A minibinder against NusB from Burkholderia pseudomallei

We start with an 89-residue helical minibinder that lays its third and fourth helices against a mostly helical patch of the transcription antitermination protein NusB. All structures and binding changes here are computed, and none is measured.

The target: MKKSARRQSRELATQGLYQWLLSNAAPGEIDAQLRGALGYDKADKTLLDTILHGVIREHATLAEAISPSLDRPIDQLSPVERAVLLIATYELTHQIETPYRVIINEAVELAKTFGGSDGYKYVNGVLDKLAVKLRPAETQARRGA

The starting design: MKGLDKMSDKELIKVLAEKASEVKDAVDNGASAKTVVKKLKDPVEVGEALAKKNKGLSSFLKILKKGKDEGTEETIKDAYDLILMWLSN

Backbone model:
């Protein structure tokens, strides 16, 4: 099955954030590298730019939002787990038109693709907790008011 | 490698992909850290040639160079993970 343009965008954003987390490269240098990456032409460039630059701009706030749902400091997560959690948290906060279950499913798929081990289970557990806080209307709908 | 300075960006990217794949295959096949460090030399060299024409590779190269120069389990894994992500596009 062909990868969707939006999934391609999230994969490229993961690659860009991985580089940013490990190298502190300027965002413009990461943009230039991604334009030369395979699959760039198939990506939704608007979504890629929105996620990548939004995460970099809001990194401190996103990390603060994630931290209560973690069992350890965010700096002790693998760089792949950090990148995936940052992307998903950005989308939960800002991409209101995307259902939270879609965001979590995509984050789990990113972690499976790049994480290599059972890290996707950890990502899923963290995001399940975080979604209650960031999407209360969607997650609380089944509780009855 | 000879002739890198005469290659187009697209040709250099293709060679980079080939050399990065050799690193990936070595790691996947259980090669020693010494062997992986040796194989990292080629994608670093190709990336340096490409970076002379395009500054967008400096972060990519920094991570690969750290694996090549330090050769630790962690820095090799960082380079491998980046290669895997880049090749999976």
């Amino acid at each position: 099955m062909k990868k969707s343009a939006r999934r391609q965008s999230r994969e490229l954003a993961t690659q860009g954030l991985y580089q940013w987390l490990l190298s502190n490269a300027a965002p413009g240098e990461i943009d230039a590298q991604l334009r030369g990456a395979l699959g760039y032409d198939k990506a939704d460039k608007t979504l890629l730019d929105t996620i990548l630059h939004g995460v970099i701009r809001e990194h401190a706030t996103l990390a603060e939002a994630i931290s209560p749902s973690l069992d350890r400091p965010i700096d002790q997560l693998s760089p792949v787990e950090r990148a995936v959690l940052l992307i998903a948290t950005y989308e939960l906060t800002h991409q209101i038109e995307t259902p939270y279950r879609v965001i979590i499913n995509e984050a789990v798929e990113l972690a499976k693709t790049f994480g290599g081990s059972d890290g996707y289970k950890y990502v899923n557990g963290v995001l399940d907790k975080l979604a209650v806080k960031l999407r209360p209307a969607e997650t609380q709908a089944r509780r009855g008011a | 490698m000879k002739g890198l300075d005469k290659m187009s960006d697209k040709e250099l990217i293709k060679v980079l992909a080939e050399k990065a794949s050799e690193v990936k295959d070595a790691v996947d096949n259980g090669a020693s850290a010494k062997t992986v460090v040796k194989k990292l030399k080629d994608p670093v060299e190709v990336g340096e040639a490409l970076a002379k024409k395009n500054k967008g590779l400096s972060s990519f190269l920094k991570i690969l160079k750290k694996g090549k120069d330090e050769g630790t389990e962690e820095t090799i894994k960082d380079a491998y993970d980046l290669i895997l992500m880049w090749l999976s596009n």

On the binder's fourth helix, Asp78, Asp81, Leu82 and Met85 gather around target Tyr18. On its third, Ser59, Phe60 and Ile63 meet target Gln19. The binder's tail reaches target Phe114 and Leu38.

1. With Glu48Lys in place, the binder probably underperforms the starting design in the prediction. This second-helix position makes no steady contact with either charge. Elsewhere, binder Met85 loses target Thr14 while other contacts come and go, leaving no clear explanation.

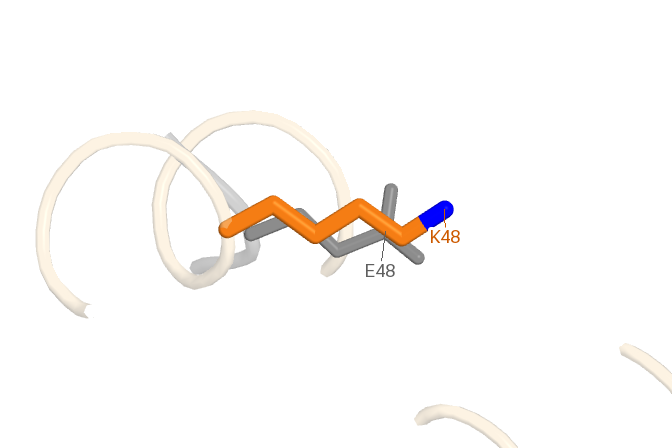
Glu48Lys, with no target residue near enough to draw; close-ups show the old side chain in gray, the new in orange and target residues in blue. Only one of the repeated predictions is pictured each time, with dashes for its possible hydrogen bonds; the discussion ignores those that don't recur across predictions.

2. As for Trp86Phe, the binder is predicted to bind about as well as before. On the fourth helix, tryptophan rests against target Gln15, whereas the smaller ring only grazes target Gln15 and Leu38. Gains elsewhere, including a salt bridge from binder Lys10 to target Asp41, may compensate. We keep the starting design.

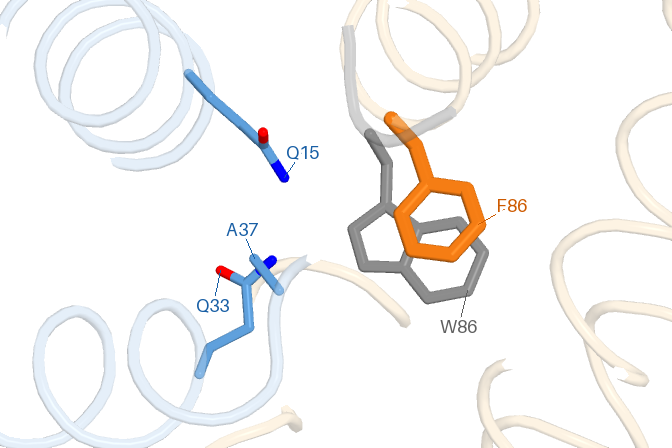
Trp86Phe with target Gln15, Gln33 and Ala37.

3. With Ala20Gly, Lys55Pro and Trp86Phe, the binder is expected to hold the target less firmly. No reliable pose emerges. Binder Ala20 had no steady contact, and Lys55 only brushed target Glu29. Glycine may loosen the first helix, but this combination cannot assign blame.

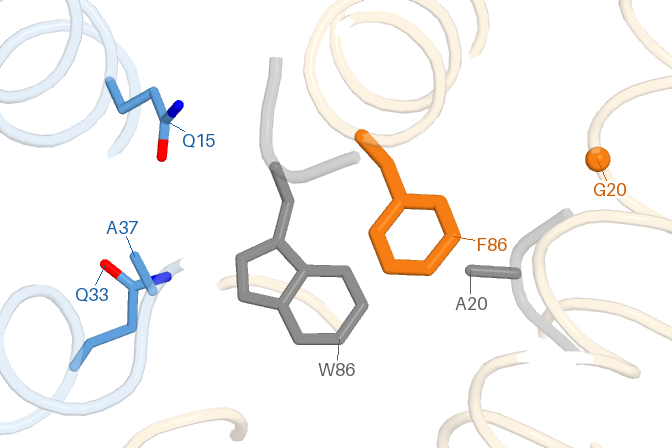
Trp86Phe and Ala20Gly with target Gln15, Gln33 and Ala37.

4. Together, Asn54Tyr, Gly56Ser and Ser88Tyr make predicted binding far weaker. Originally, binder Asn54 skims target Ala32 from a loop, Gly56 shares a backbone hydrogen bond with target Gln33, and Ser88 lies against target Phe114. Larger side chains could crowd any of these spots, but the new placement is too uncertain to say.

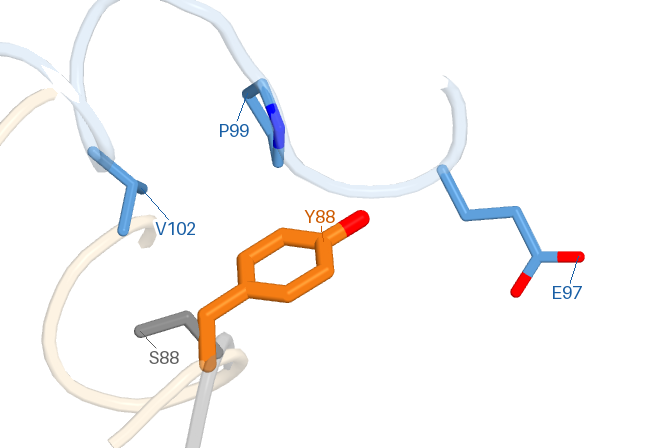
Ser88Tyr, with the old binder laid onto the new pose, beside target Glu97, Pro99 and Val102.

5. Now Ser58His: predicted binding stays put. On the third helix, serine's hydrogen bond to target Glu29 gives way to packing against the same residue, suggesting that this bond is dispensable.

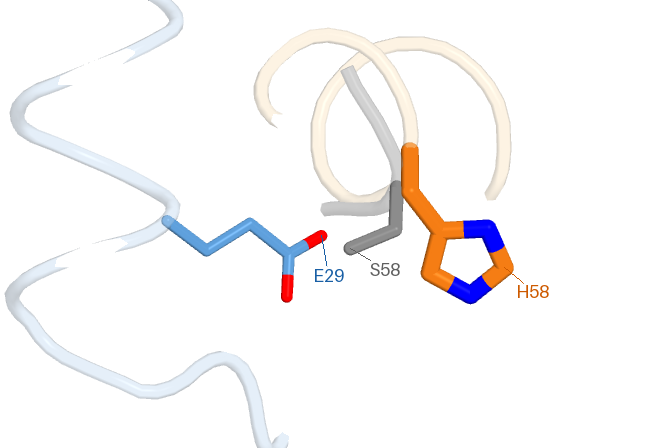
Ser58His with target Glu29.

6. With Asp78Val in place, the binder is predicted to fall far short of the best design so far, still the starting one. The aspartate touches target Leu22 and has a hydrogen bond, involving backbone, with target Tyr18. Valine yields no dependable pose; its branched, nonpolar side chain may suit neither the fourth helix nor the approach to that tyrosine.

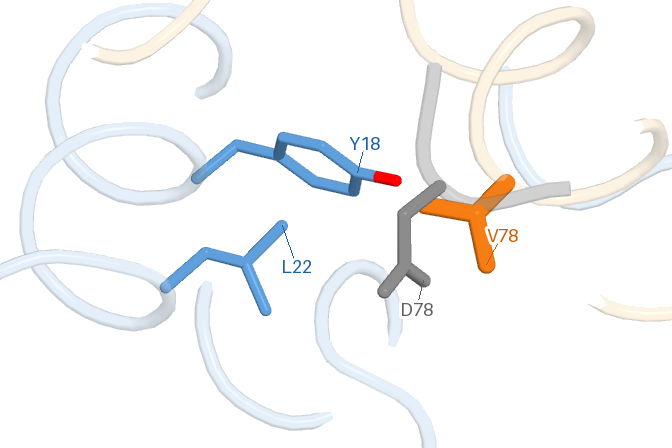
Asp78Val with target Tyr18 and Leu22.

7. As for Leu82Tyr, Ser88Tyr and Asn89Trp, the binder ends up with far worse predicted binding. Binder Leu82 had fitted against target Tyr18 and Gln19, and the two tail residues against target Phe114, Leu12 and Leu38. The complex is now uncertain. The aromatic rings may be too bulky, though we cannot separate their effects.

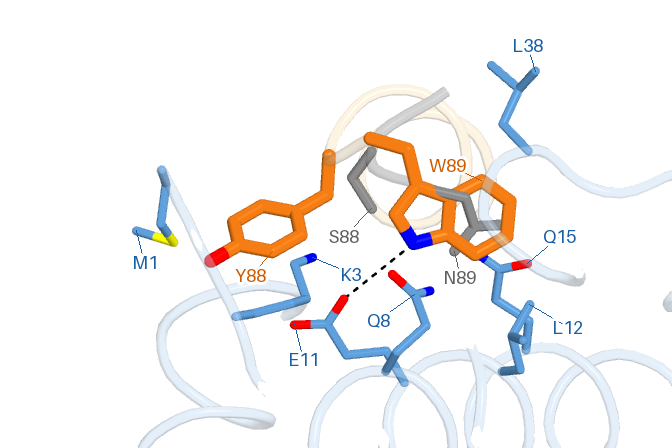
Asn89Trp and Ser88Tyr with target residues including Glu11, Leu12 and Leu38.

8. With Ser58Lys, the modelled binder holds the target about as firmly. Lysine lies along target Glu29 and makes a backbone hydrogen bond, but the opposite charges form no salt bridge. Meanwhile, binder Ser59 and Phe60 lose their hydrogen bonds to target Gln19.

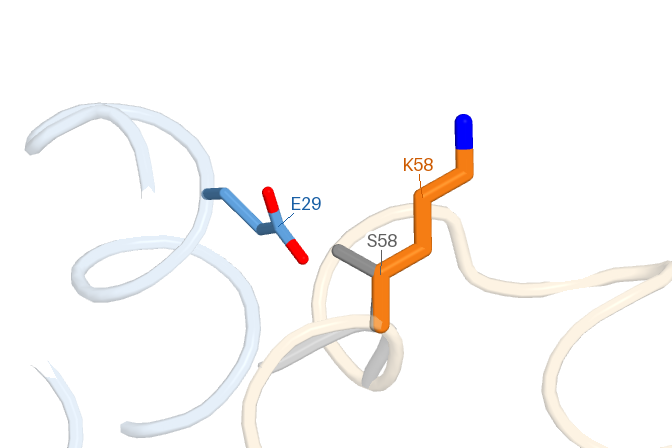
Ser58Lys with target Glu29.

9. Asn89Ser makes essentially no difference to computed binding. At the binder's very end, serine preserves both the contact with target Leu12 and the hydrogen bond to the backbone of target Leu38. Either small polar residue seems to serve.

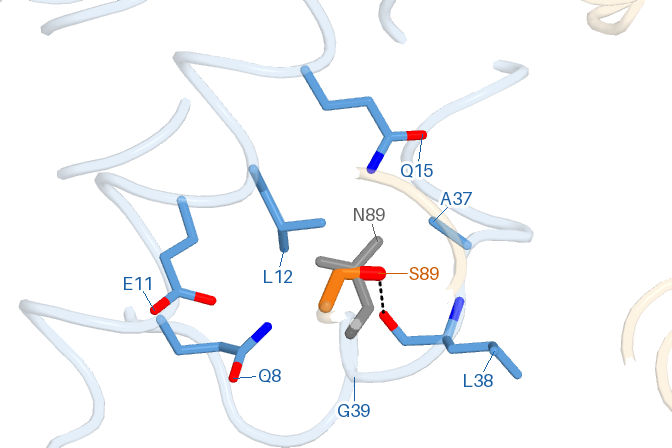
Asn89Ser with target residues including Leu12 and Leu38.

10. Consider Met85Val: predicted binding goes down sharply. From the fourth helix, methionine reaches target Thr14, Gln15, Tyr18 and Phe114. With valine the binder cannot be placed reliably, plausibly because a short, branched side chain cannot fill the space that a long, flexible one does.

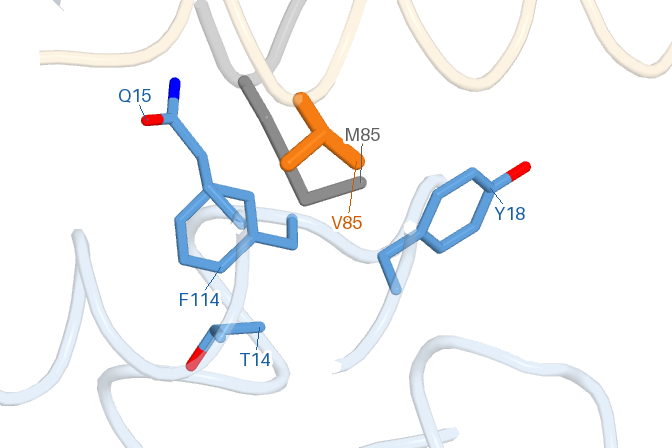
Met85Val with target Thr14, Gln15, Tyr18 and Phe114.

11. With Ser58Tyr in place, the binder is predicted to underperform the starting design. There is no trustworthy pose to inspect. Losing serine's bond to target Glu29 is an unlikely cause, since histidine and lysine are tolerated; perhaps the larger, rigid ring fits poorly.

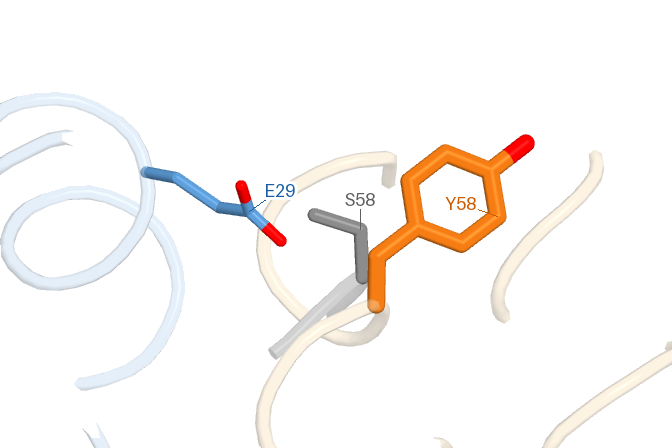
Ser58Tyr with target Glu29.

12. As for Asp81Asn, Leu84Lys and Trp86Phe, the binder ends up binding far better in the prediction. All three lie on the fourth helix. Binder Asn81 keeps aspartate's packing against target Tyr18, adds a hydrogen bond to it and reaches target Val80; a neutral amide may suit these partly nonpolar surroundings better than a charge. Where leucine had no steady contact, binder Lys84 lies against target Phe114 and hydrogen-bonds to its backbone, as a long chain with a polar tip can. Binder Phe86 trades target Gln15 for the hydrophobic Leu38, and binder Ser88 gains a hydrogen bond to target Glu11. Trp86Phe alone changed little, which points toward the other two or the combination. We carry all three forward.

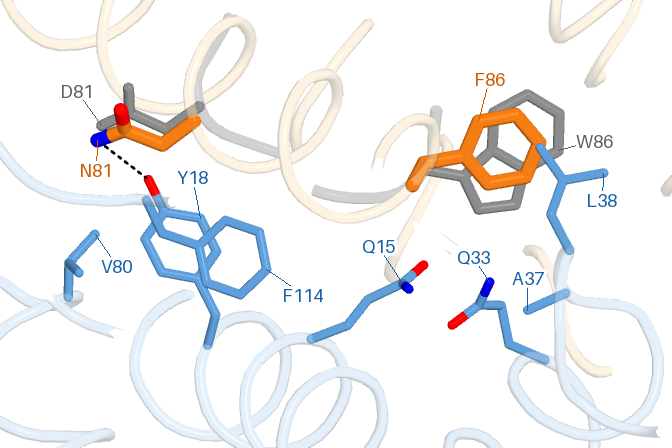
Trp86Phe and Asp81Asn with target residues including Tyr18, Leu38, Val80 and Phe114.

13. With Lys55Pro, the binder is expected to hold the target more firmly than design 12. Both residues barely reach target Glu29, so the effect looks indirect: proline may steady the start of the third helix. Binder Leu57 now meets target Gln33 and Ser59 hydrogen-bonds to target Ser23, although binder Asn89 lets go of target Gln8 and Leu12. We keep the proline, whose showing here casts more suspicion on Ala20Gly in design 3.

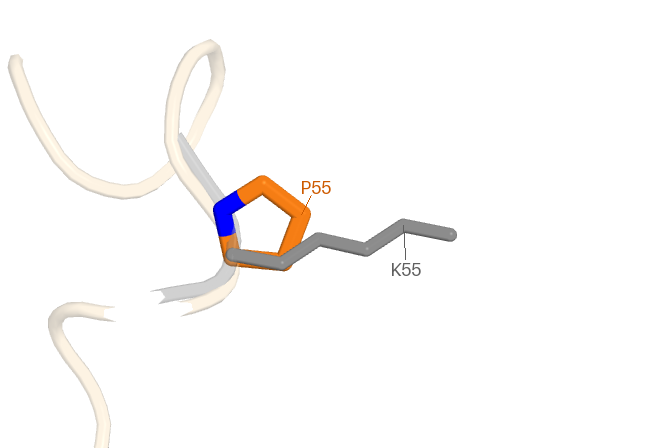
Lys55Pro, with no target residue near enough to draw.

14. Leu57Phe makes predicted binding stronger than in design 13. On the third helix, phenylalanine retains leucine's contact with target Gln33 and extends to target Gly36. Glycine leaves the helix backbone exposed, which may offer a flat ring a good seat. This becomes the best design so far.

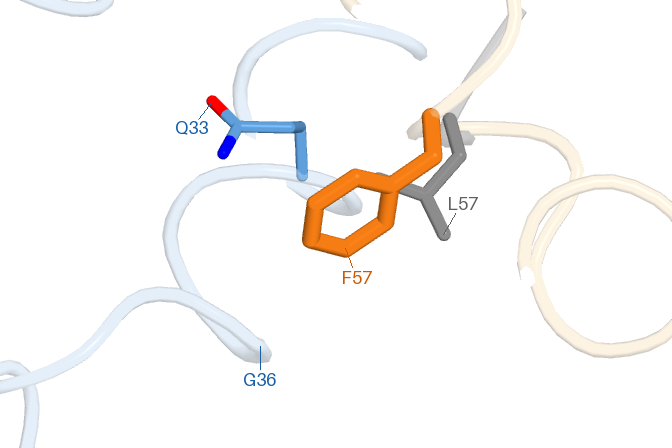
Leu57Phe with target Gln33 and Gly36.

15. Take Val37Thr: computed binding stays put. Neither of these similarly shaped residues makes steady contact from the second helix. A new hydrogen bond from binder Lys84 to the backbone of target Gly115 brings no evident benefit, and we keep valine.

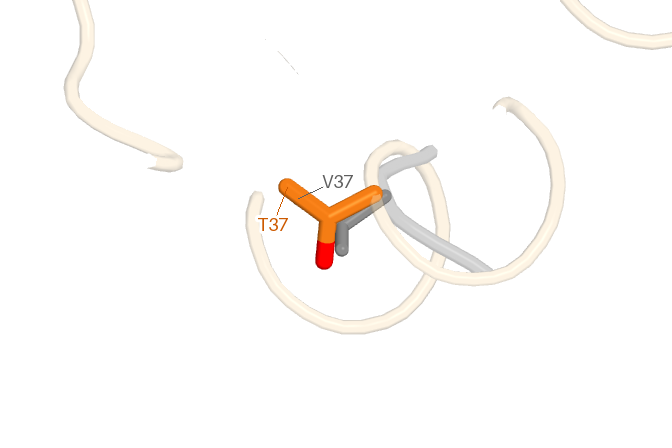
Val37Thr, with no target residue near enough to draw.

16. With Ser88Asp in place, the binder roughly matches the best design so far in predicted binding. This tail position stays against target Phe114 and gains a salt bridge and backbone hydrogen bond with target Lys3. However, serine's hydrogen bond to target Glu11 is replaced by two neighbouring negative charges. The effects may cancel, and serine stays.

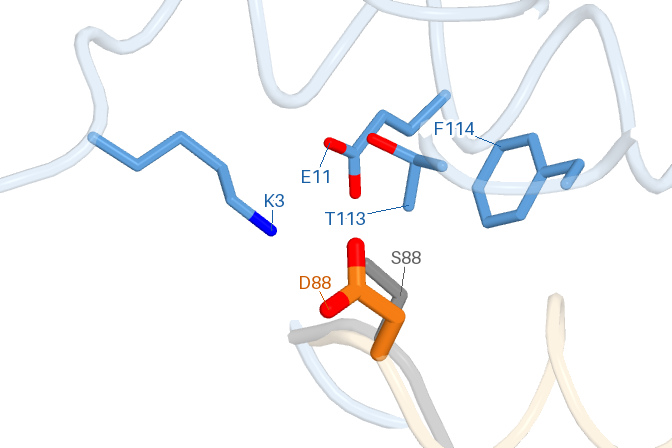
Ser88Asp with target Lys3, Glu11, Thr113 and Phe114.

The best overall is design 14, which carries Lys55Pro, Leu57Phe, Asp81Asn, Leu84Lys and Trp86Phe. It has a confidently modelled interface and is predicted to bind far better than the start.

Its sequence: MKGLDKMSDKELIKVLAEKASEVKDAVDNGASAKTVVKKLKDPVEVGEALAKKNPGFSSFLKILKKGKDEGTEETIKDAYNLIKMFLSN

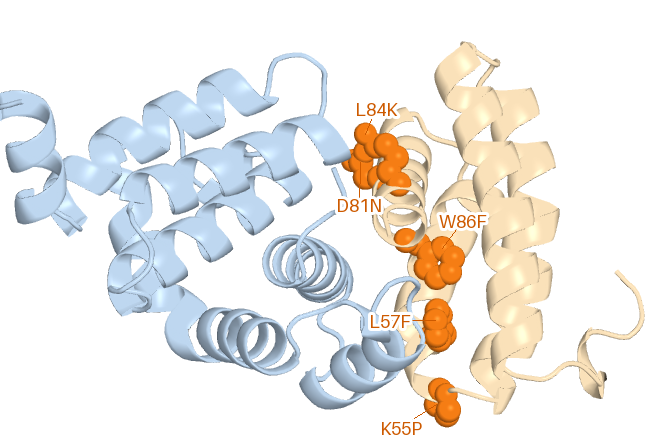
The whole final complex, with the target in pale blue, the binder in pale orange and side chains that differ from the start as orange spheres.

So what does this target want? The predictions favor a fourth helix fitted closely around target Tyr18 and Phe114, with binder Asp78, the long, flexible Met85 and probably Leu82 retained. As a group, they favor a neutral amide at binder position 81, a long hydrogen-bond donor at 84 and phenylalanine at 86. On the third helix, they favor proline at 55 and an aromatic ring at 57, while binder Ser59, Phe60 and Ile63, never varied, cover the region around target Gln19.

Binder position 58 accepts serine, histidine or lysine, and 88 and 89 accept small polar residues, but placing an opposite charge near target Glu29 or Lys3 brings no predicted gain. The predictions argue against valine at binder positions 78 or 85, tyrosine at 58, and combinations that load the binder's tail and other contact positions with bulky aromatic rings.